Nanobody design against a Planctomycetaceae HPt domain-containing protein

An arginine in a loop between helices was the most distinctive residue of this site on an HPt domain-containing protein from Planctomycetaceae. Beside it lay a glutamine, a glutamate and a patch of hydrophobic helix residues. Nothing was measured in the lab: all structures were computed, and each effect was judged from the predicted interface.

Target sequence, possibly one domain of the protein: MQPVRSEYASDPDYEELIADFVAVMPERISELELVLGQRAHDELKRKAHQLKGAGGGYGFPELSLLAAQVESACRENRTDDILELTAELISYLRRISV

Starting nanobody (VHH): EVQLVESGGGTVQPGGSLRLSCEVSGTLSNILGMGWDRQAPGKQRELVATINSLGQTNYADSVKGRFAISRDKDKNTVYLEMNNLKPEDTAVYYCDVLDLDPSRGRITESWGQGTQVTVSS

The two are predicted to dock like this:
Amino acid sequence: MQPVRSEYASDPDYEELIADFVAVMPERISELELVLGQRAHDELKRKAHQLKGAGGGYGFPELSLLAAQVESACRENRTDDILELTAELISYLRRISV
Amino acid sequence: EVQLVESGGGTVQPGGSLRLSCEVSGTLSNILGMGWDRQAPGKQRELVATINSLGQTNYADSVKGRFAISRDKDKNTVYLEMNNLKPEDTAVYYCDVLDLDPSRGRITESWGQGTQVTVSS
Repeated sequence: MQPVRSEYASDPDYEELIADFVAVMPERISELELVLGQRAHDELKRKAHQLKGAGGGYGFPELSLLAAQVESACRENRTDDILELTAELISYLRRISV
Repeated sequence: EVQLVESGGGTVQPGGSLRLSCEVSGTLSNILGMGWDRQAPGKQRELVATINSLGQTNYADSVKGRFAISRDKDKNTVYLEMNNLKPEDTAVYYCDVLDLDPSRGRITESWGQGTQVTVSS
């Protein structure tokens, strides 16, 4: 619905890094959807861990918080939370913009 | 809003085969995957096999090499071919579907009433 912009959006040194990050989001979303469709929760945990690590560096701290919640739900095998939190993560990723 | 109807269960001897079918109907937005779970008496429900939108599959270790999941996208039907059946495969088998509604940002899991598979001598 509303786009989410990087905390570093006004910094010209980050312009290309942010653009590259945003450009790969459709692929990252597709990867999450495919992995969830297989119920491959160990793989989902790994992908969430990668997104958690990337969020702060590209100026998306909310991404890191959502991804950490998905990772935690997978680690603890909280199946209902996995579905809810991954849907929130996917929704957030669709909003990421330059 | 989503209905799943399983069929194909029954009683077979050890080493036998069965083919389960599941027909999915109703309002679906974006099917992320379909699959089969099972529940034996006194045990927790366990995942058996899944197939995602690209046809990639995942199997429980206890059924690998014996069971095969497949999907007919034209009919929204998923199948489970079960070969070399063992008494420990005795359970109620449930078909399930994961659907993503991107406008609501919500993933739902739906499953049917189940079909009984009994493997006994």

Numbering ran sequentially along each chain, without an antibody scheme. At the start, the binder's CDR2 lay against target Leu34, Gly37 and Gln38, while binder Asp96 and Glu109 in CDR3 formed salt bridges with the loop arginine, Arg39. Each trial applied binder substitutions to the incumbent, the best design so far.

In a quick computational pass, Asn52Phe + Leu100Gly seemed to hurt binding badly, giving no reliable complex. Asn52 in CDR2 had hydrogen-bonded to the backbone of target Leu34, which a phenyl ring cannot do. Leu100 in CDR3 had only grazed target Glu33 and Arg94, so position 52 was the likelier cause.

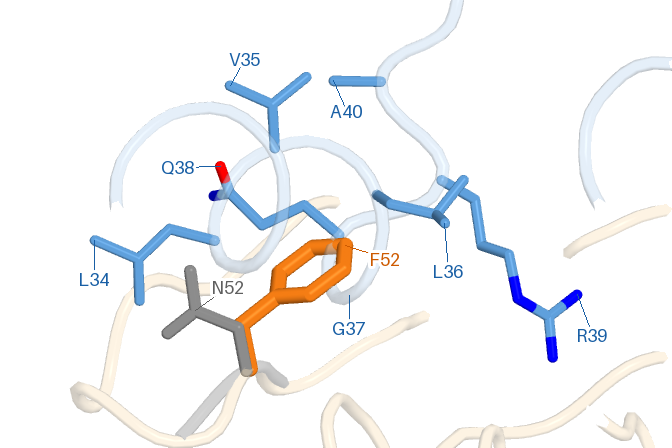
Asn52Phe overlaid on the earlier pose near target Leu34, Gly37 and Gln38, with the old side chain gray, the new one orange and target residues blue. The close-ups each come from a single predicted structure, whose polar contacts are dashed; the description keeps to bonds found in a majority of the models.

The predicted outcome of Asn58Gln + Leu98Ser was a large loss of binding, with the pose left uncertain. Asn58 in CDR2 had hydrogen-bonded to the backbone of target Gln38, and Leu98 in CDR3 had rested on target Leu36, Arg39 and Leu83. A longer amide could have overshot, while serine offered little hydrophobic surface.

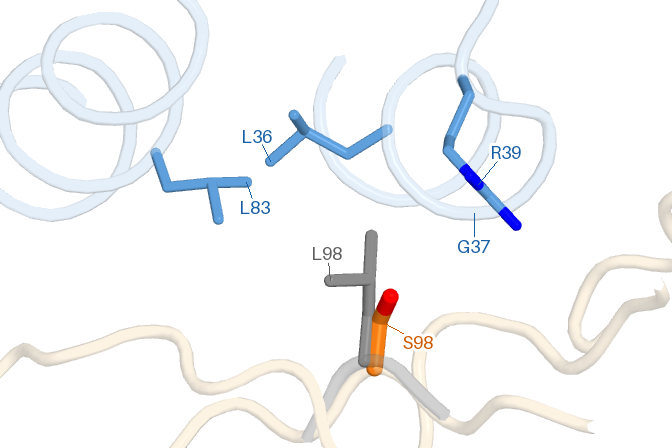
Leu98Ser near target Leu36, Arg39 and Leu83.

Checked in silico, Leu54Arg + Asp96Glu looked like a wash and was not kept. Arg54 in CDR2 retained the leucine's contact with target Leu34 and added a hydrogen bond to target Ser30. Glu96 preserved the salt bridge to target Arg39.

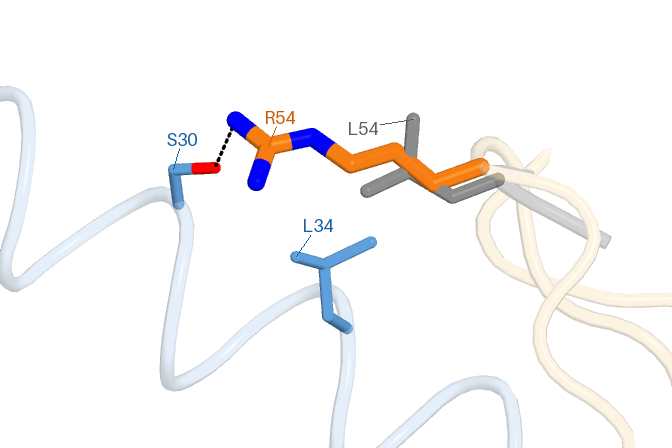
Leu54Arg near target Ser30 and Leu34.

A quick prediction for Thr50Gln + Asn52Leu suggested much weaker binding and yielded no dependable pose. Thr50 in CDR2 had hydrogen-bonded to the backbone of target Gln38. Glutamine may have been too long there, and leucine could not replace the bond from Asn52 to target Leu34.

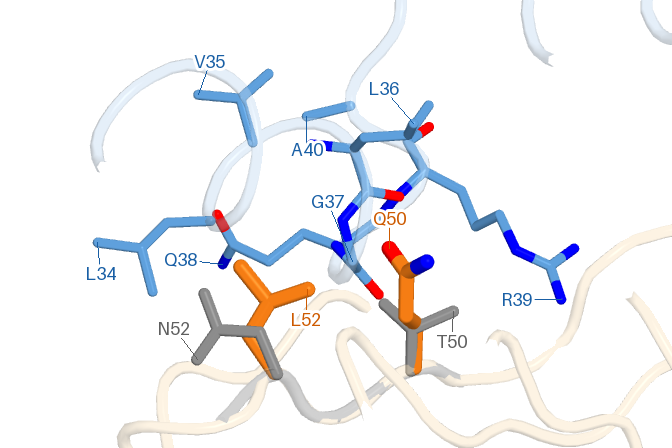
Thr50Gln + Asn52Leu overlaid on the earlier pose near target Leu34, Gln38 and Arg39.

The computed outcome of Leu32Trp + Gln56Lys was a steep loss of binding, without a credible complex. Binder Leu32 in CDR1 had leaned on target Glu33, and Gln56 in CDR2 on target Gln38. Either the indole's bulk or the new charge could have disturbed the fit.

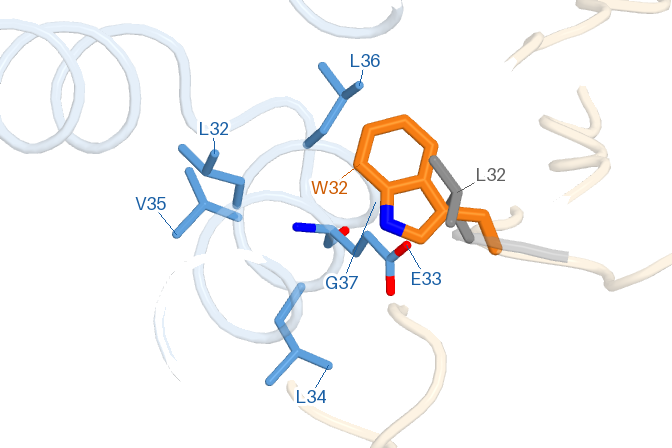
Binder Leu32Trp overlaid on the earlier pose near target Glu33, Leu36 and Gly37.

In silico, Asp96Pro + Leu98Pro looked like a major downgrade, and its placement was unresolved. It removed both the carboxylate facing target Arg39 and the leucine covering target Leu36 and Leu83. The prolines may also have distorted CDR3.

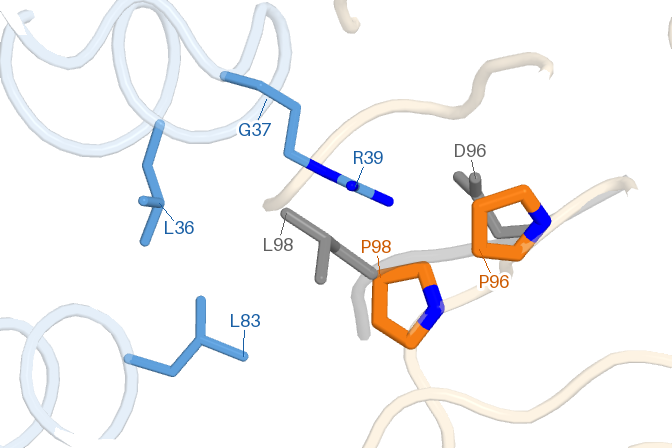
Asp96Pro + Leu98Pro overlaid on the earlier pose near target Leu36, Arg39 and Leu83.

On a quick computational pass, Gly105Ala + Ile107Val in CDR3 seemed binding-neutral and was set aside. Ala105 brushed target Glu88 and Ser91 as well as Ala87, which the glycine had skimmed. Val107 sat against target Leu83 where isoleucine had met Ala87, and binder Leu98 lost contact with target Leu36. The hydrophobic contacts apparently shifted without net benefit.

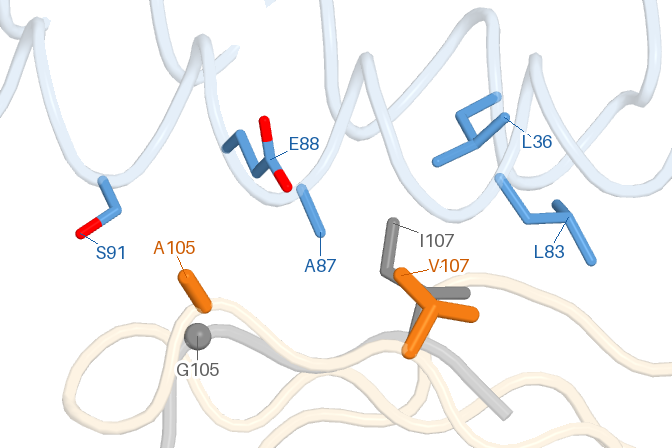
Gly105Ala + Ile107Val near target Leu83, Ala87 and Ser91.

The predicted outcome of Leu32Ala + Asp96Pro was a heavy loss of binding, with no trustworthy pose. Alanine shortened the side chain that had reached target Glu33, and proline again removed an acid from target Arg39.

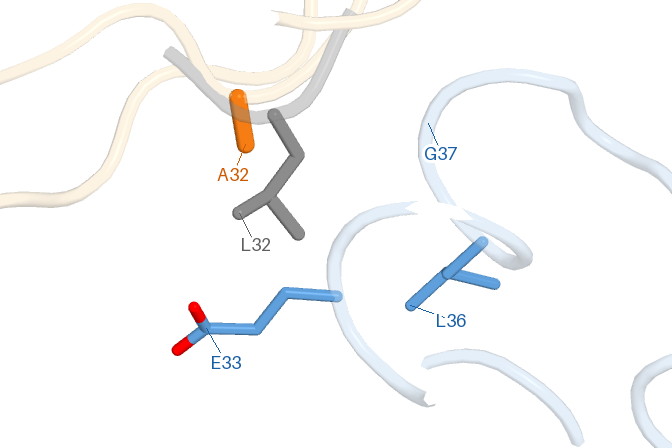
Binder Leu32Ala overlaid on the earlier pose near target Glu33, Leu36 and Gly37.

Checked by modelling, Gly33Ser + Ile107Pro looked far worse and did not settle into a clear complex. Binder Gly33 in CDR1 had skimmed target Gly37, perhaps leaving little room for a side chain. Proline replaced the isoleucine against target Ala87 and could have bent CDR3.

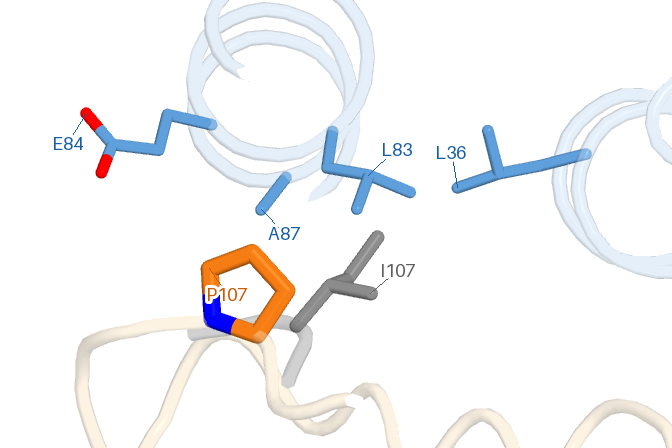
Ile107Pro near target Leu36, Leu83 and Ala87.

In a quick prediction, Asn30Arg + Pro102Ile seemed to help binding, and it became the incumbent. Asn30 in CDR1 had hardly reached target Glu33, whereas the longer, positive arginine formed a salt bridge with it, despite the like charge of target Arg94 nearby. Neither residue at CDR3 position 102 made steady contact, so the bridge was the more visible explanation.

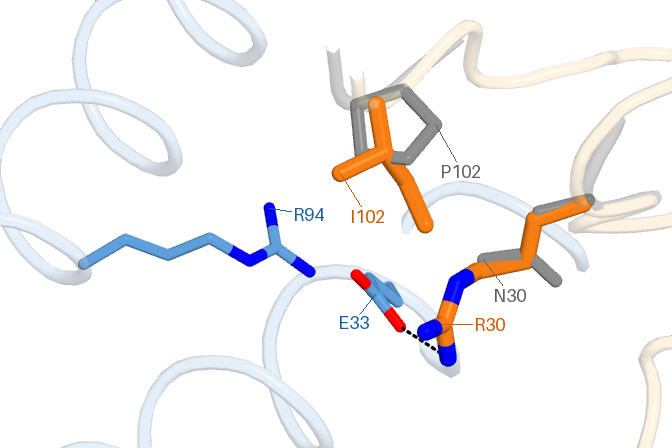
Asn30Arg + Pro102Ile with target Glu33 and Arg94.

The computed outcome of Asp96Glu + Leu98Asp was a large loss of binding, leaving the pose in doubt. Glu96 had bridged to target Arg39 in an earlier trial, so suspicion fell on Asp98, which put a charge where leucine had met target Leu36 and Leu83.

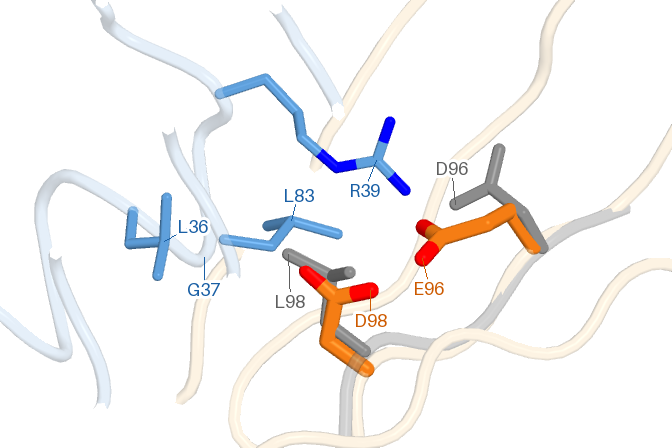
Asp96Glu + Leu98Asp overlaid on the earlier pose near target Leu36, Arg39 and Leu83.

Checked in silico, Ile51Val + Leu100Tyr looked like an upgrade and became the new incumbent. Position 51 in CDR2 only grazed target Gly37 with either residue. Tyr100 lay against target Glu33 and Ile90, plausibly filling space the leucine had left open, although binder framework Leu47 lost contact with target Arg39.

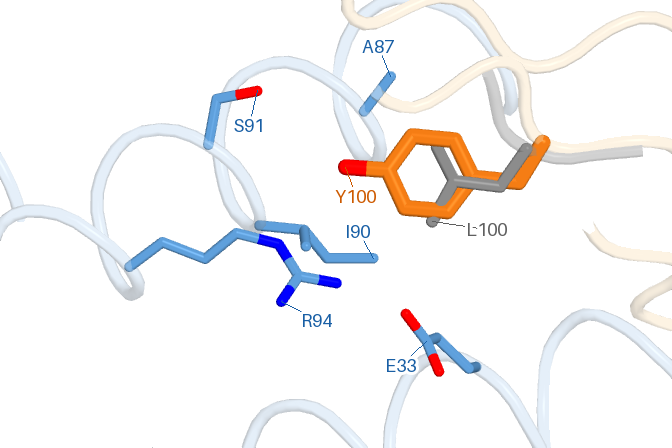
Leu100Tyr near target Glu33, Ile90 and Arg94.

A quick computational pass on Arg30Tyr + Tyr100Gly pointed to much poorer binding. Tyr30 merely brushed target Glu33 in place of the salt bridge, and Gly100 lost the ring's contacts with target Glu33 and Ile90. A new contact between binder Ile102 and target Arg94 evidently did not compensate.

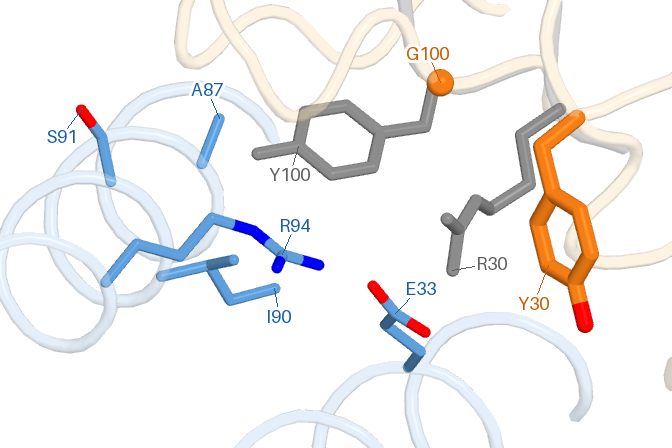
Arg30Tyr + Tyr100Gly near target Glu33, Ile90 and Arg94.

The predicted outcome of Thr57Pro + Leu98Phe was a severe loss of binding. Position 57 in CDR2 kept its backbone hydrogen bond to target Gln38, but Phe98 met target Arg39 and Leu83 instead of Leu36 and Leu83. Binder Tyr100 left target Glu33, and binder Gln56 traded packing on target Gln38 for a backbone hydrogen bond. Either substitution could have shifted the fit.

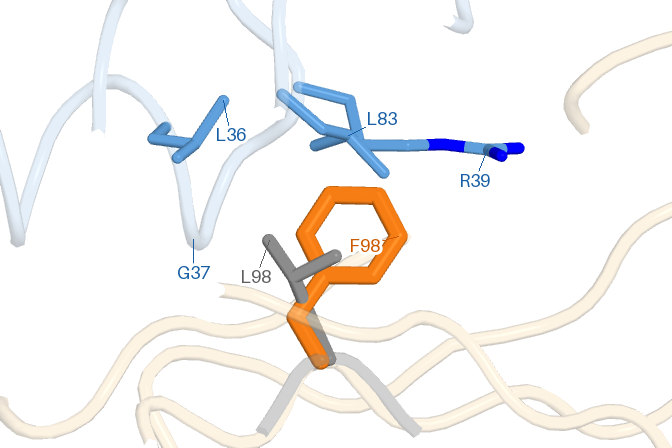
Leu98Phe near target Leu36, Arg39 and Leu83.

In the model, Asp96Glu + Tyr100Phe looked like a downgrade. Glu96 kept the bridge to target Arg39, and binder Leu47 regained contact with that arginine. Phe100 held target Ile90 but exchanged Glu33 for Ala87, suggesting that tyrosine's hydroxyl suited this partly polar spot, though Glu96 may have contributed.

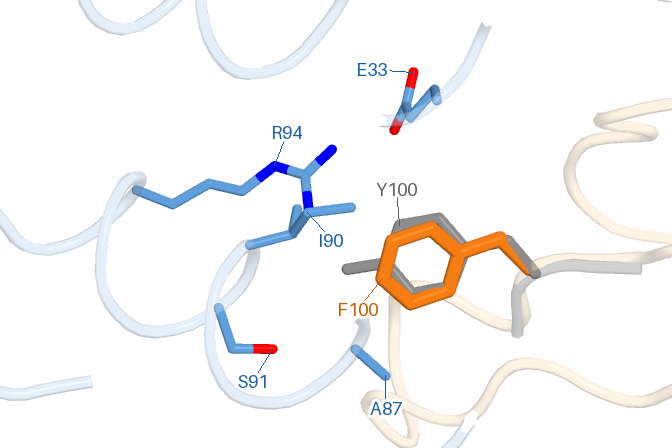
Tyr100Phe near target Glu33, Ala87 and Ile90.

In a quick prediction, Arg106Lys + Glu109Gln in CDR3 seemed to help binding and was carried forward as the incumbent. Lys106 lost the arginine's faint contact with target Ala87. Gln109 gave up the salt bridge to target Arg39, only brushing it and Leu83. These contacts did not explain the gain.

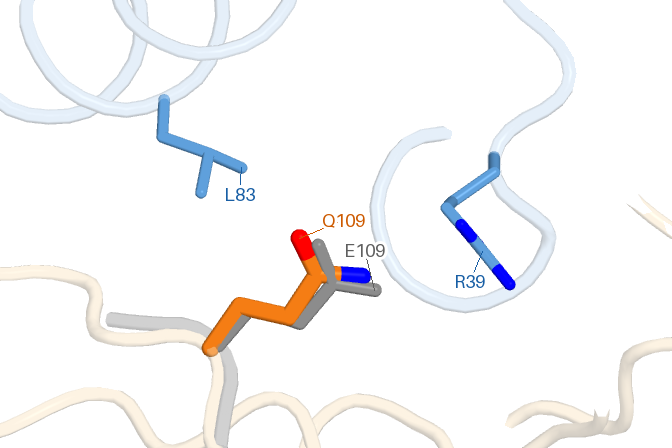
Glu109Gln near target Arg39 and Leu83.

The computed outcome of Asn52Gln + Ile107Trp was a large loss of binding, with no convincing pose. Ile107 by then nestled against target Leu36, Leu83 and Ala87, where tryptophan was possibly too bulky. Glutamine kept the amide of Asn52, but its extra length may have spoiled the bond to target Leu34.

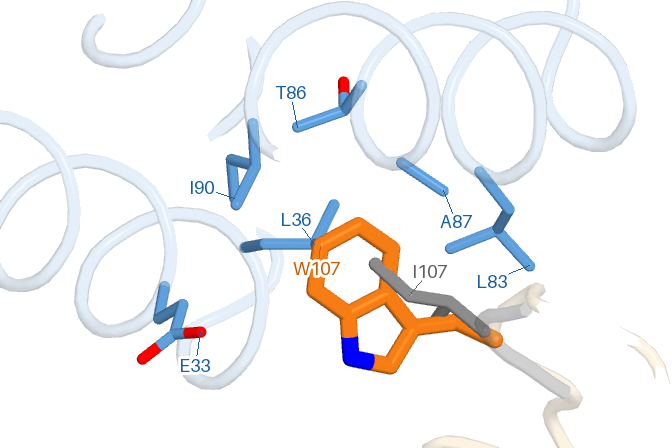
Ile107Trp near target Leu36, Leu83 and Ala87.

Checked in silico, Leu54Met + Tyr100Asp looked like a step down. Met54 stayed against target Leu34, as leucine had. Asp100 lost the ring's packing and placed a negative charge near target Glu33, the likelier source of the penalty.

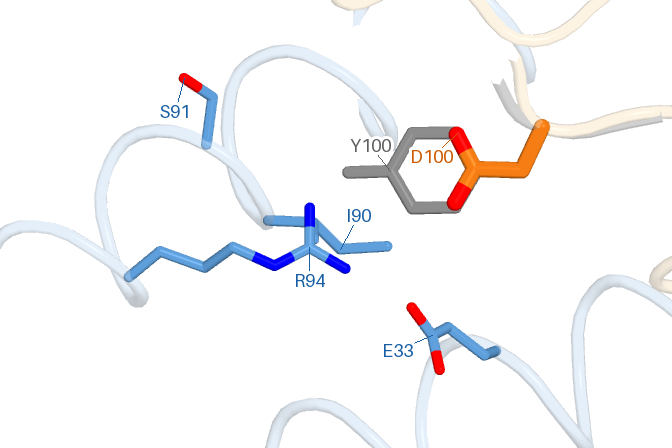
Tyr100Asp near target Glu33, Ile90 and Arg94.

The best design carried Asn30Arg + Ile51Val + Leu100Tyr + Pro102Ile + Arg106Lys + Glu109Gln. It had a confidently modelled interface and was predicted to bind far better than the start.

Final nanobody: EVQLVESGGGTVQPGGSLRLSCEVSGTLSRILGMGWDRQAPGKQRELVATVNSLGQTNYADSVKGRFAISRDKDKNTVYLEMNNLKPEDTAVYYCDVLDYDISRGKITQSWGQGTQVTVSS

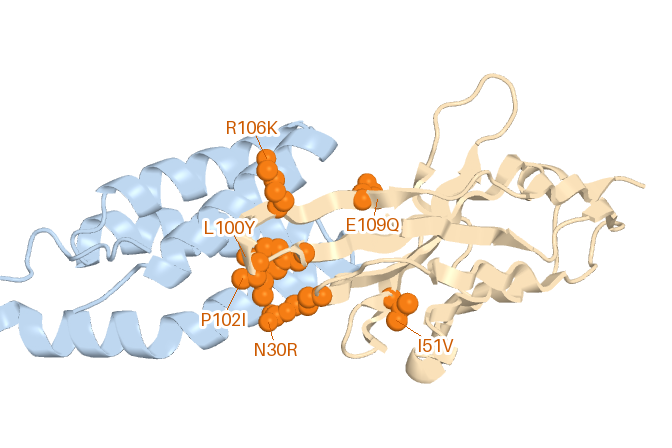
The final complex, with the target pale blue, the binder pale orange and side chains differing from the start as orange spheres.

Because substitutions came in pairs, preferences at single positions remained inferences. The predictions favored short polar side chains at binder Thr50, Asn52 and Asn58, which hydrogen-bonded to the backbone of target Leu34 or Gln38. Target Arg39 was served by acids at binder Asp96 and, in the final model, framework Asp37, while the acid at 109 was dispensable. Target Leu36, Leu83 and Ala87 suited medium aliphatic residues at binder 98 and 107. Around target Glu33 and Ile90, the predictions favored arginine at binder 30, leucine at 32 and tyrosine at 100, and binder 54 appeared more permissive. They argued against lengthening or replacing the short CDR2 hydrogen bonders, prolines at 96, 98 or 107, polar residues at 98, large rings at 32, 98 or 107, and an acid facing target Glu33.